# Designing a minibinder against a DUF4082 domain-containing protein

The target is a DUF4082 domain-containing protein from Cytophagales.

Target sequence: MISATGCGLFEDDPDPAQPAITPALQLESELNLLATSVNTGLTIEYGYEFEPLVEGTIKSFIVNMPAGDTYRVTLWDSEKQEMLISLNIDASRDVTTNSQEINYRVYPNRNYTVSVYTEHWKRYNYQNNETFFPRIIGDIRMVRYAENTNAASSSIDLMLFPNEYSNSIMQGIVDIEFIPQN

Starting binder sequence: EDEDPEDDRDKRYTIEALVRDGDREREVRGTIYLPKDLSPRTILRYIKEHLEEQLRILKRRGMEVIALTLRVR

Computed backbone of the complex, before any changes:
Amino acid sequence: MISATGCGLFEDDPDPAQPAITPALQLESELNLLATSVNTGLTIEYGYEFEPLVEGTIKSFIVNMPAGDTYRVTLWDSEKQEMLISLNIDASRDVTTNSQEINYRVYPNRNYTVSVYTEHWKRYNYQNNETFFPRIIGDIRMVRYAENTNAASSSIDLMLFPNEYSNSIMQGIVDIEFIPQN
Amino acid sequence: EDEDPEDDRDKRYTIEALVRDGDREREVRGTIYLPKDLSPRTILRYIKEHLEEQLRILKRRGMEVIALTLRVR
Repeated sequence: MISATGCGLFEDDPDPAQPAITPALQLESELNLLATSVNTGLTIEYGYEFEPLVEGTIKSFIVNMPAGDTYRVTLWDSEKQEMLISLNIDASRDVTTNSQEINYRVYPNRNYTVSVYTEHWKRYNYQNNETFFPRIIGDIRMVRYAENTNAASSSIDLMLFPNEYSNSIMQGIVDIEFIPQN
Repeated sequence: EDEDPEDDRDKRYTIEALVRDGDREREVRGTIYLPKDLSPRTILRYIKEHLEEQLRILKRRGMEVIALTLRVR
């Protein structure tokens, strides 16, 4: 019987994986935010604008929403207001974080927006209109909340860039999994 | 009978808005689920915040609210 005794610990994996950065989830944890799921009955595009402080890769889109649904998630070039990548994520019914690998390279000194198209919403236990943004989480500067309340169409050709901003709205339904370059 | 057995710890509140969208009338229905053990003041605050978010979006879309109905389960 052949055992795996030939595996050398001398195989130098040149780097441990860089810790992933999930800015919205990490911000919720840092602020000890608890959320309940609500449904507004009004589908809008919303998420957050961010700037990577170093070059890296968005490994995955993340949807942090317990209600089972299909969520359209989009990455935008914020300066050009152009869609970079968009896809649907099927979220499971039972309160799990759902992700979809995209492996999209992003660069410092550029602003991007990640957004989700949904009628689902998080209501947090946060009690005041406090300022959440701008805020640095690891190697990501979360710049501001962004939405488009006129985004009433599911058609990709009619998608509207989230250009309505706030520093005082937190929504962690959509997130990225960012891996900094070594 | 309302048929949402999702979570016995929570009570469902439904806010139904009849809105005018141009020449049409439409119903917009939102729901929130709140723990049963919240005080009435806390419940009312959460319902108010939910309504404000619906109204913010409706206003930006140029829709007029004609009527509001709050239903408990």

All structures and outcomes here are computed predictions, and none has been tested by experiment.

## Design 1: P5K, H50F, L58I

Against the starting baseline, P5K, H50F and L58I together are predicted to make a better binder. On the binder's first helix, H50 only grazes target V38, N39, T40 and R123, whereas F50 packs against V38 and T40, whose methyl groups plausibly suit a nonpolar ring. Binder K5, in the N-terminal loop, brushes target R93, and I58 rests on target L42 as leucine does. No single change can be credited here, and all three enter the baseline.

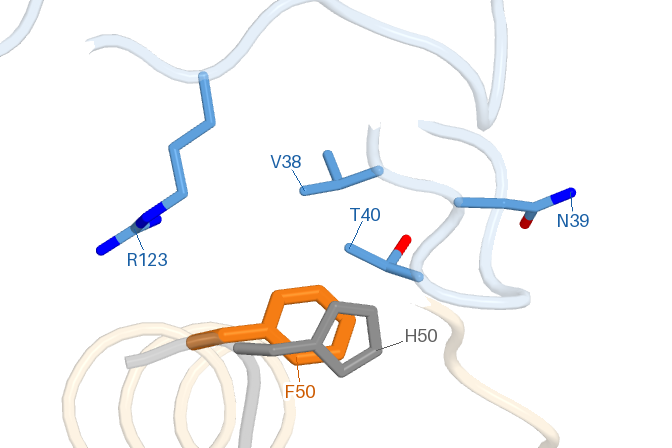
Binder H50F with target V38, N39, T40 and R123, showing the old side chain in gray, the new one in orange and target residues in blue. Throughout, dashed lines are the polar contacts of just the one model drawn; some don't hold up in repeat predictions, and the text doesn't count them.

## Design 2: G30A

Relative to the baseline, G30A greatly weakens the predicted association with the target. G30 lies on the binder's second strand, lightly touching target N39, T40 and G41. With alanine there, the binder cannot be placed on the target with confidence. The added methyl may crowd a close approach between the backbones. Glycine stays.

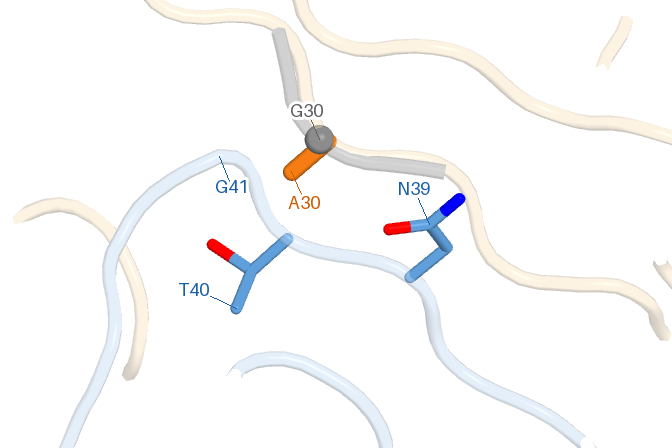
Binder G30A beside target N39, T40 and G41.

## Design 3: P35L

In the model, P35L seems to disfavor complex formation relative to the baseline. Binder P35, further along the second strand, makes a glancing contact with target T36, while leucine finds no lasting partner. So small a loss hardly explains the result, though proline may also help by restraining the backbone. The change is dropped.

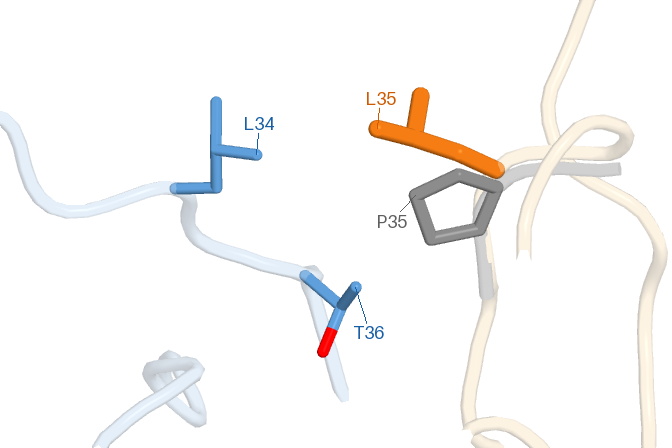
Binder P35L near target L34 and T36.

## Design 4: V28I, Y46I, I57L

The predicted effect of V28I, Y46I and I57L is to weaken binding. On the binder strand, I28 keeps valine's contacts with target G41 and L42. On the helix, position 46 switches from target N125 to R123, and position 57 trades target W121 for T40. Binder Y33 also loses its backbone hydrogen bond with target S37, suggesting looser strand pairing. The cost cannot be assigned to one change, and none is kept.

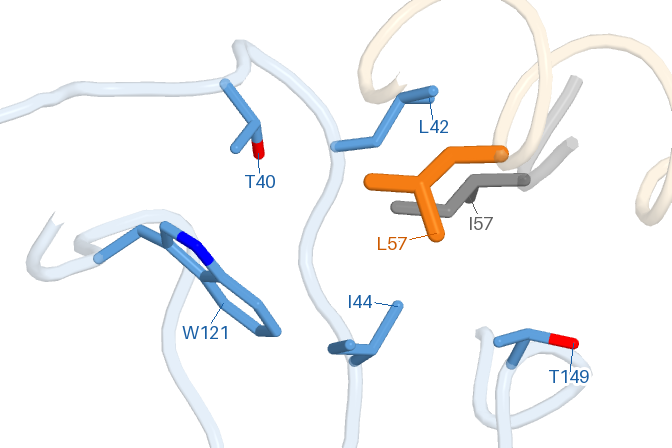
Binder I57L among target T40, L42, I44, W121 and T149.

## Design 5: D4I

Against the baseline, D4I is predicted to make a far better binder. D4, in the binder's N-terminal loop, has no stable contact with the target. Isoleucine settles against target S37, V38, N39, P66 and H120, and binder I57 gains a contact with target T40. Aspartate is costly to take out of water, whereas a branched hydrocarbon can cover this patch, probably giving the loop an anchor. D4I joins the baseline.

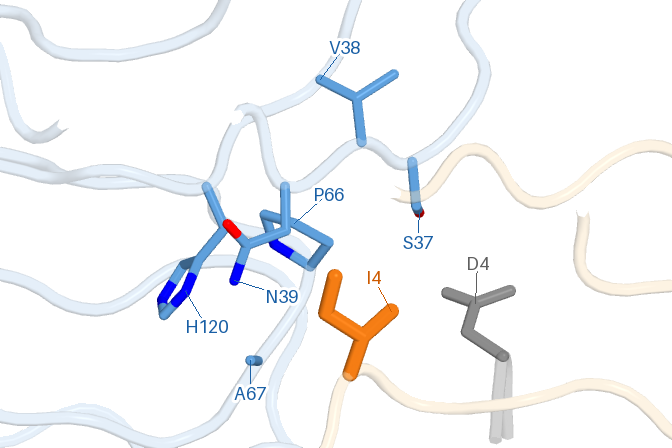
Binder D4I with target S37, V38, N39, P66, A67 and H120, the old binder overlaid on the new pose.

## Design 6: E49Q, I57L, R61E

Relative to the baseline, the helix changes E49Q, I57L and R61E sharply weaken the modelled association. Binder position 49 loses its backbone hydrogen bond to target R123, and position 57 exchanges target T40 and I44 for W121. Binder R61 lies against target L42 and hydrogen-bonds to the backbone of T43 and T149, while E61 only skims that region. Glutamate cannot donate those bonds, which may contribute, but the whole binder also shifts, clouding the cause. The baseline stands.

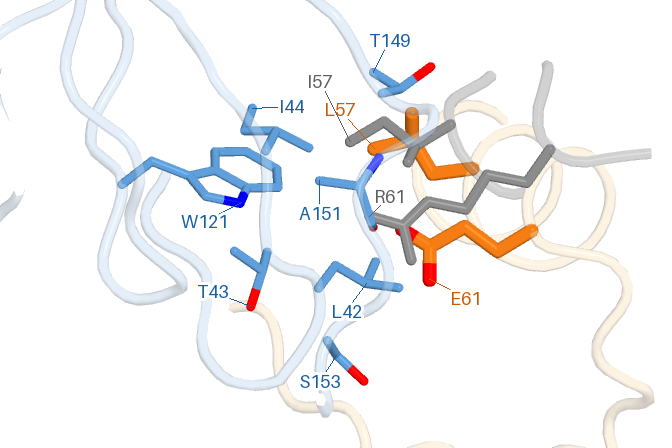
Binder R61E and I57L with target L42, T43, I44, W121, T149, A151 and S153.

## Design 7: R61I

R61I seems, by prediction, to strongly disfavor complex formation relative to the baseline. Isoleucine reaches target A152 but gives up arginine's packing against target L42 and its hydrogen bonds to the T43 and T149 backbone. Like glutamate, it has no side-chain donor, so both replacements suggest that these target loops prefer a long hydrogen-bond donor. The binder keeps R61.

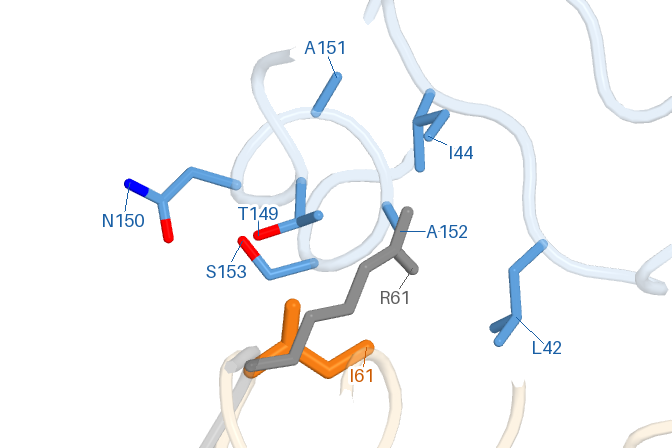
Binder R61I with target L42, I44, T149, N150, A151, A152 and S153.

## Design 8: Y33R

What Y33R does to predicted binding is weaken it greatly. Y33, on the binder's second strand, both lies against target S37 and pairs with its backbone. The arginine variant yields no reliable placement on the target. Arginine could in principle make the same backbone bond, so the aromatic ring probably helps seat the strand or support the binder's fold. Tyrosine stays.

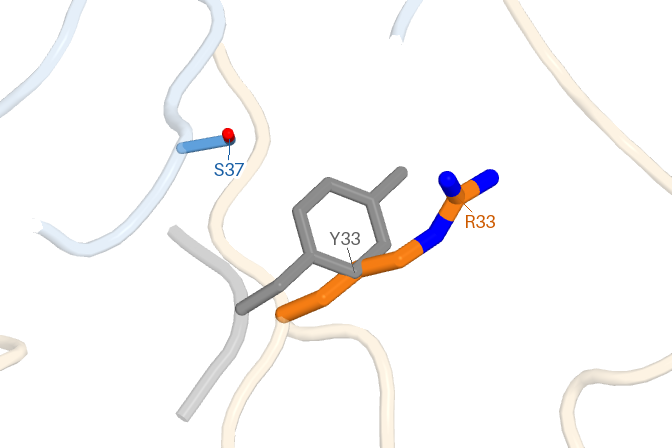
Binder Y33R next to target S37.

## Design 9: R60Q

Against the baseline, R60Q is predicted to leave the binder about as good as before. R60, on the binder helix, forms a salt bridge with target E164, whereas glutamine only brushes target T149, N150 and E164. The bridge appears dispensable, perhaps because water competes well for both charges. The change is not carried forward.

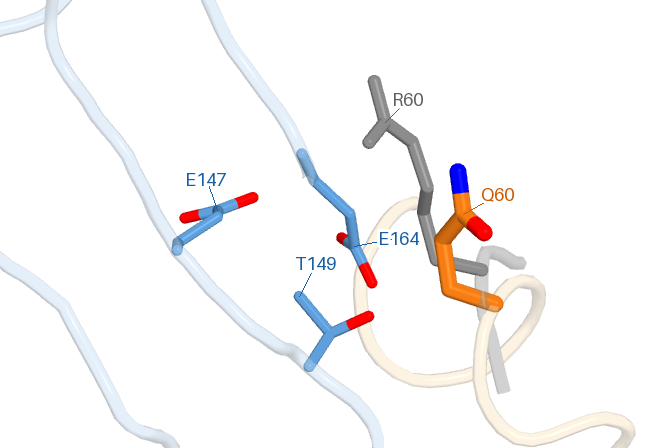
Binder R60Q near target E147, T149 and E164.

## Design 10: E3D

Relative to the baseline, E3D does not appreciably alter the computed association. In the binder's N-terminal loop, E3 just reaches target A67. The shorter aspartate forms a salt bridge with target R93 and a backbone hydrogen bond with target G68. These bring no clear gain, possibly because ordering and desolvating a flexible end offsets them. E3 remains.

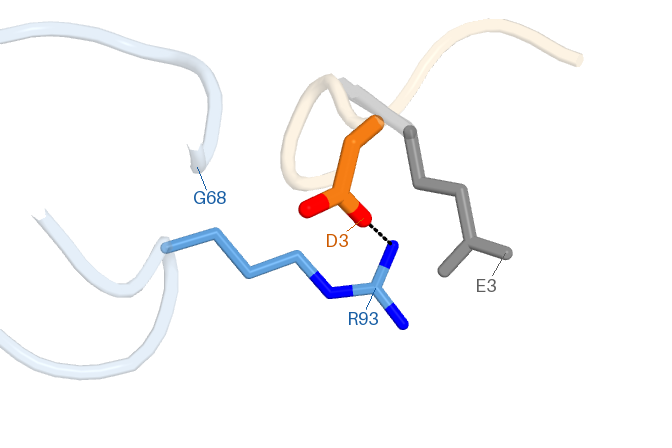
Binder D3, from the change E3D, with target G68 and R93.

## Design 11: I32T

In the prediction, I32T seems to heavily disfavor complex formation relative to the baseline. I32, on the binder's second strand, sits against target V38. Threonine keeps that contact and adds a hydrogen bond to the target S37 backbone, but packing is lost between binder Y33 and target S37, and between binder I4 and target H120. The polar bond apparently cannot replace the larger nonpolar side chain. Isoleucine is retained.

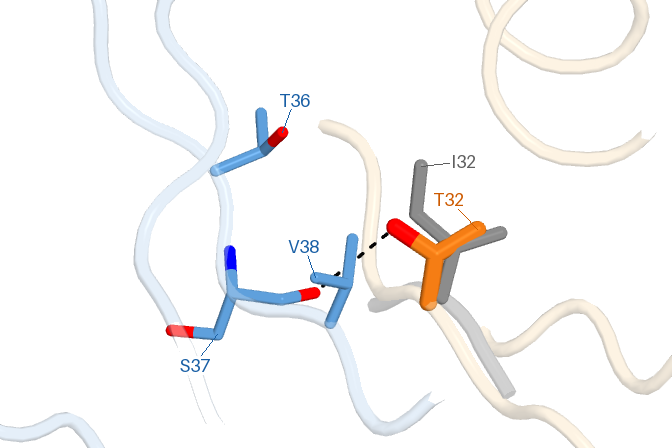
Binder I32T alongside target T36, S37 and V38.

## Design 12: R29S

The expected effect of R29S is much weaker binding. Binder R29, on the same strand, makes a backbone-to-backbone hydrogen bond with target G41. Serine loses it and only grazes target N39, T40 and G41, while binder I57 comes off target T40. Since the lost bond belongs to the backbone, arginine may act indirectly by holding the strand in shape. R29 stays.

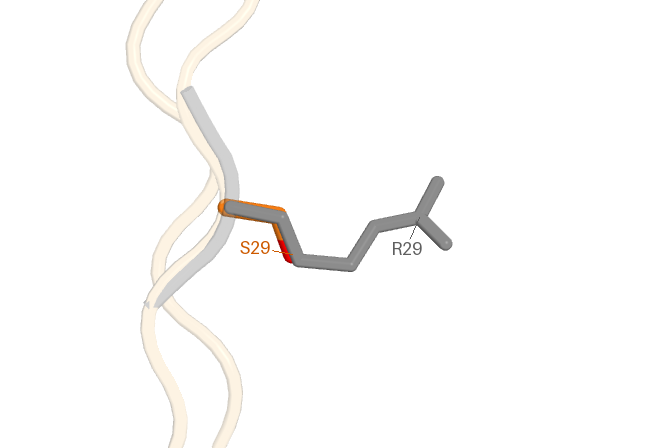
Binder R29S, with no target residue near enough to be drawn.

## Design 13: K5P

Against the baseline, K5P, a return to the starting residue, is predicted to make a poorer binder. In the current baseline, binder K5 shares a backbone hydrogen bond with target P66, which proline merely touches. Proline lacks an amide hydrogen and restricts the backbone, and either feature could keep the loop from pairing. Binder I57 also loses its contact with target T40. Lysine is kept.

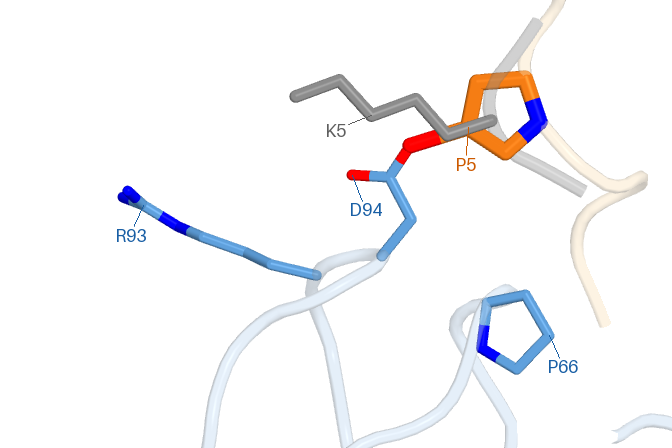
Binder K5P with target P66, R93 and D94.

## Design 14: I57L

Relative to the baseline, I57L alone strengthens the predicted association. On the binder helix, I57 contacts target T40, L42, I44 and T149, while leucine keeps only T40 and T149. Binder Q54 gains packing against target T40 as binder F50 loses it. The contacts do not explain the gain, although leucine generally suits a helix better than beta-branched isoleucine. I57L joins the baseline. Its showing here suggests that the losses in designs 4 and 6 come from the accompanying changes or a different context.

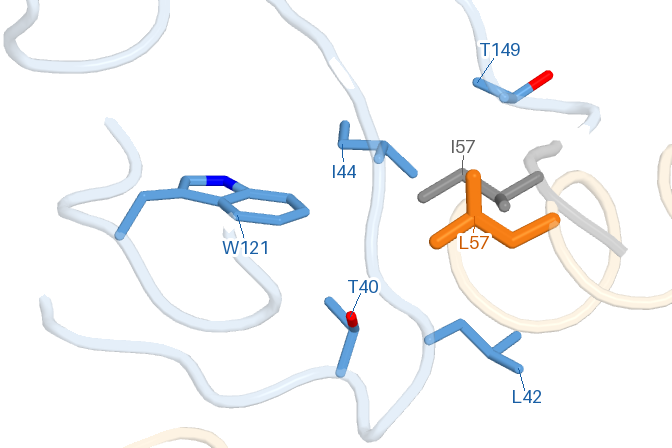
Binder I57L with target T40, L42, I44, W121 and T149.

## Design 15: I58L

I58L seems to leave modelled complex formation about the same as in the baseline. Binder I58, on the helix, now scarcely reaches target L42. Restoring the starting leucine brings both binder L58 and L57 against that residue, without evident benefit. Either aliphatic side chain appears acceptable, and I58 stays.

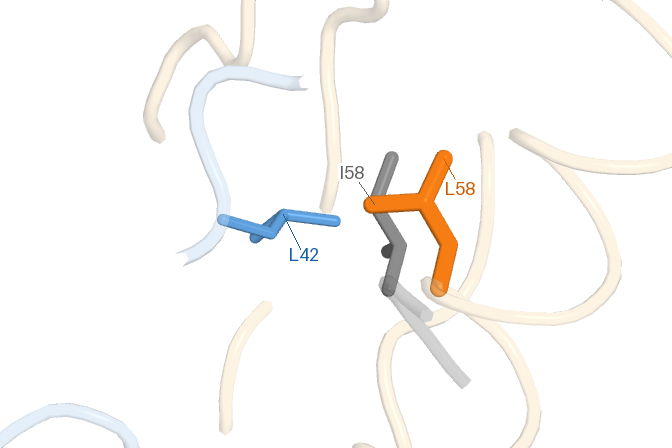
Binder I58L beside target L42.

## Design 16: I32R

What I32R does to computed binding is weaken it severely. Binder I32 packs against target V38, whereas arginine only skims target T36, S37 and N125, and the binder adopts a different pose. Taken with I32T, this suggests that the strand needs a hydrophobic side chain facing target V38. The change is dropped.

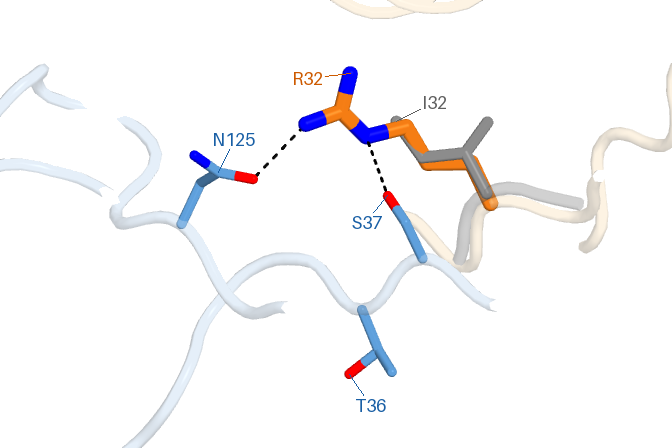
Binder I32R with target T36, S37 and N125, the old binder overlaid on the new pose.

## Design 17: G30A, T31S, L44R

Against the baseline, G30A, T31S and L44R together are predicted to make a poorer binder. On the binder strand, A30 presses on target T40, which glycine only brushes, and S31 preserves the backbone bond with target N39. Binder helix position 44 has no lasting target contact either way. Elsewhere, binder L57 gains packing, but binder R56 loses its salt bridge with target E147 and binder R61 leaves target L42. Design 2 makes G30A a suspect, though the other changes may contribute. None is kept.

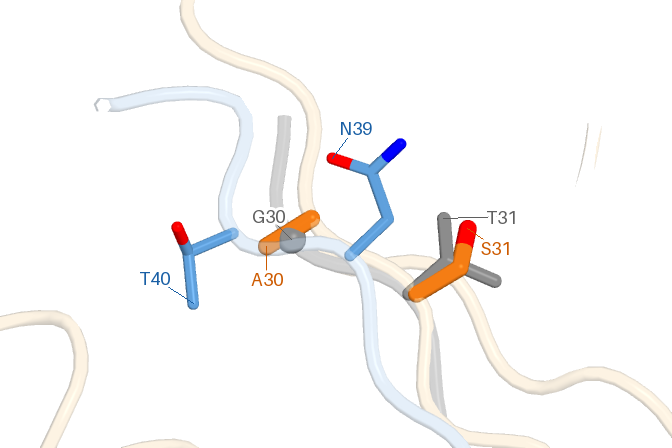
Binder T31S and G30A beside target N39 and T40.

## The best design

Design 14 is the best overall. It carries D4I, P5K, H50F, I57L and L58I, and is predicted to bind far better than the start, with a confidently modelled interface.

Final binder sequence: EDEIKEDDRDKRYTIEALVRDGDREREVRGTIYLPKDLSPRTILRYIKEFLEEQLRLIKRRGMEVIALTLRVR

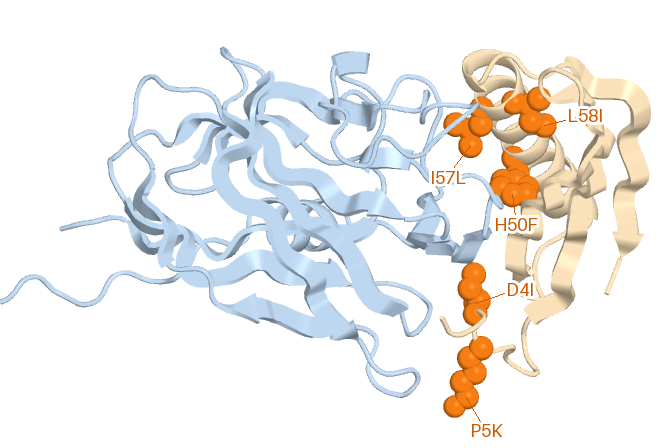
The final complex, with the target in pale blue, the binder in pale orange and side chains that differ from the start as orange spheres.

## What this target wants from a binder

The predictions favor a binder strand whose backbone pairs with target G41, N39 and S37 through binder R29, T31 and Y33. Side chains matter along it too: arginine is preferred at 29, glycine at 30, hydrophobic isoleucine at 32 against target V38, aromatic tyrosine at 33 and proline at 35.

In the binder's N-terminal loop, they favor a hydrophobic residue at 4, covering the patch around target V38, P66 and H120, followed by a residue such as lysine whose backbone can pair with target P66.

On the binder helix, they favor leucine at 57 against target T40 and T149, and arginine at 61 bonding to the target backbone at T43 and T149. Binder F50 adds nonpolar contact with target V38, though its benefit is never isolated. Binder positions 3, 58 and 60 tolerate the alternatives tried.

The predictions argue against polar or charged residues at binder position 32, aspartate at 4, proline at 5, serine at 29, alanine at 30, arginine at 33, leucine at 35 and loss of the donor at 61. An extra salt bridge or packing contact does not by itself mean better predicted binding.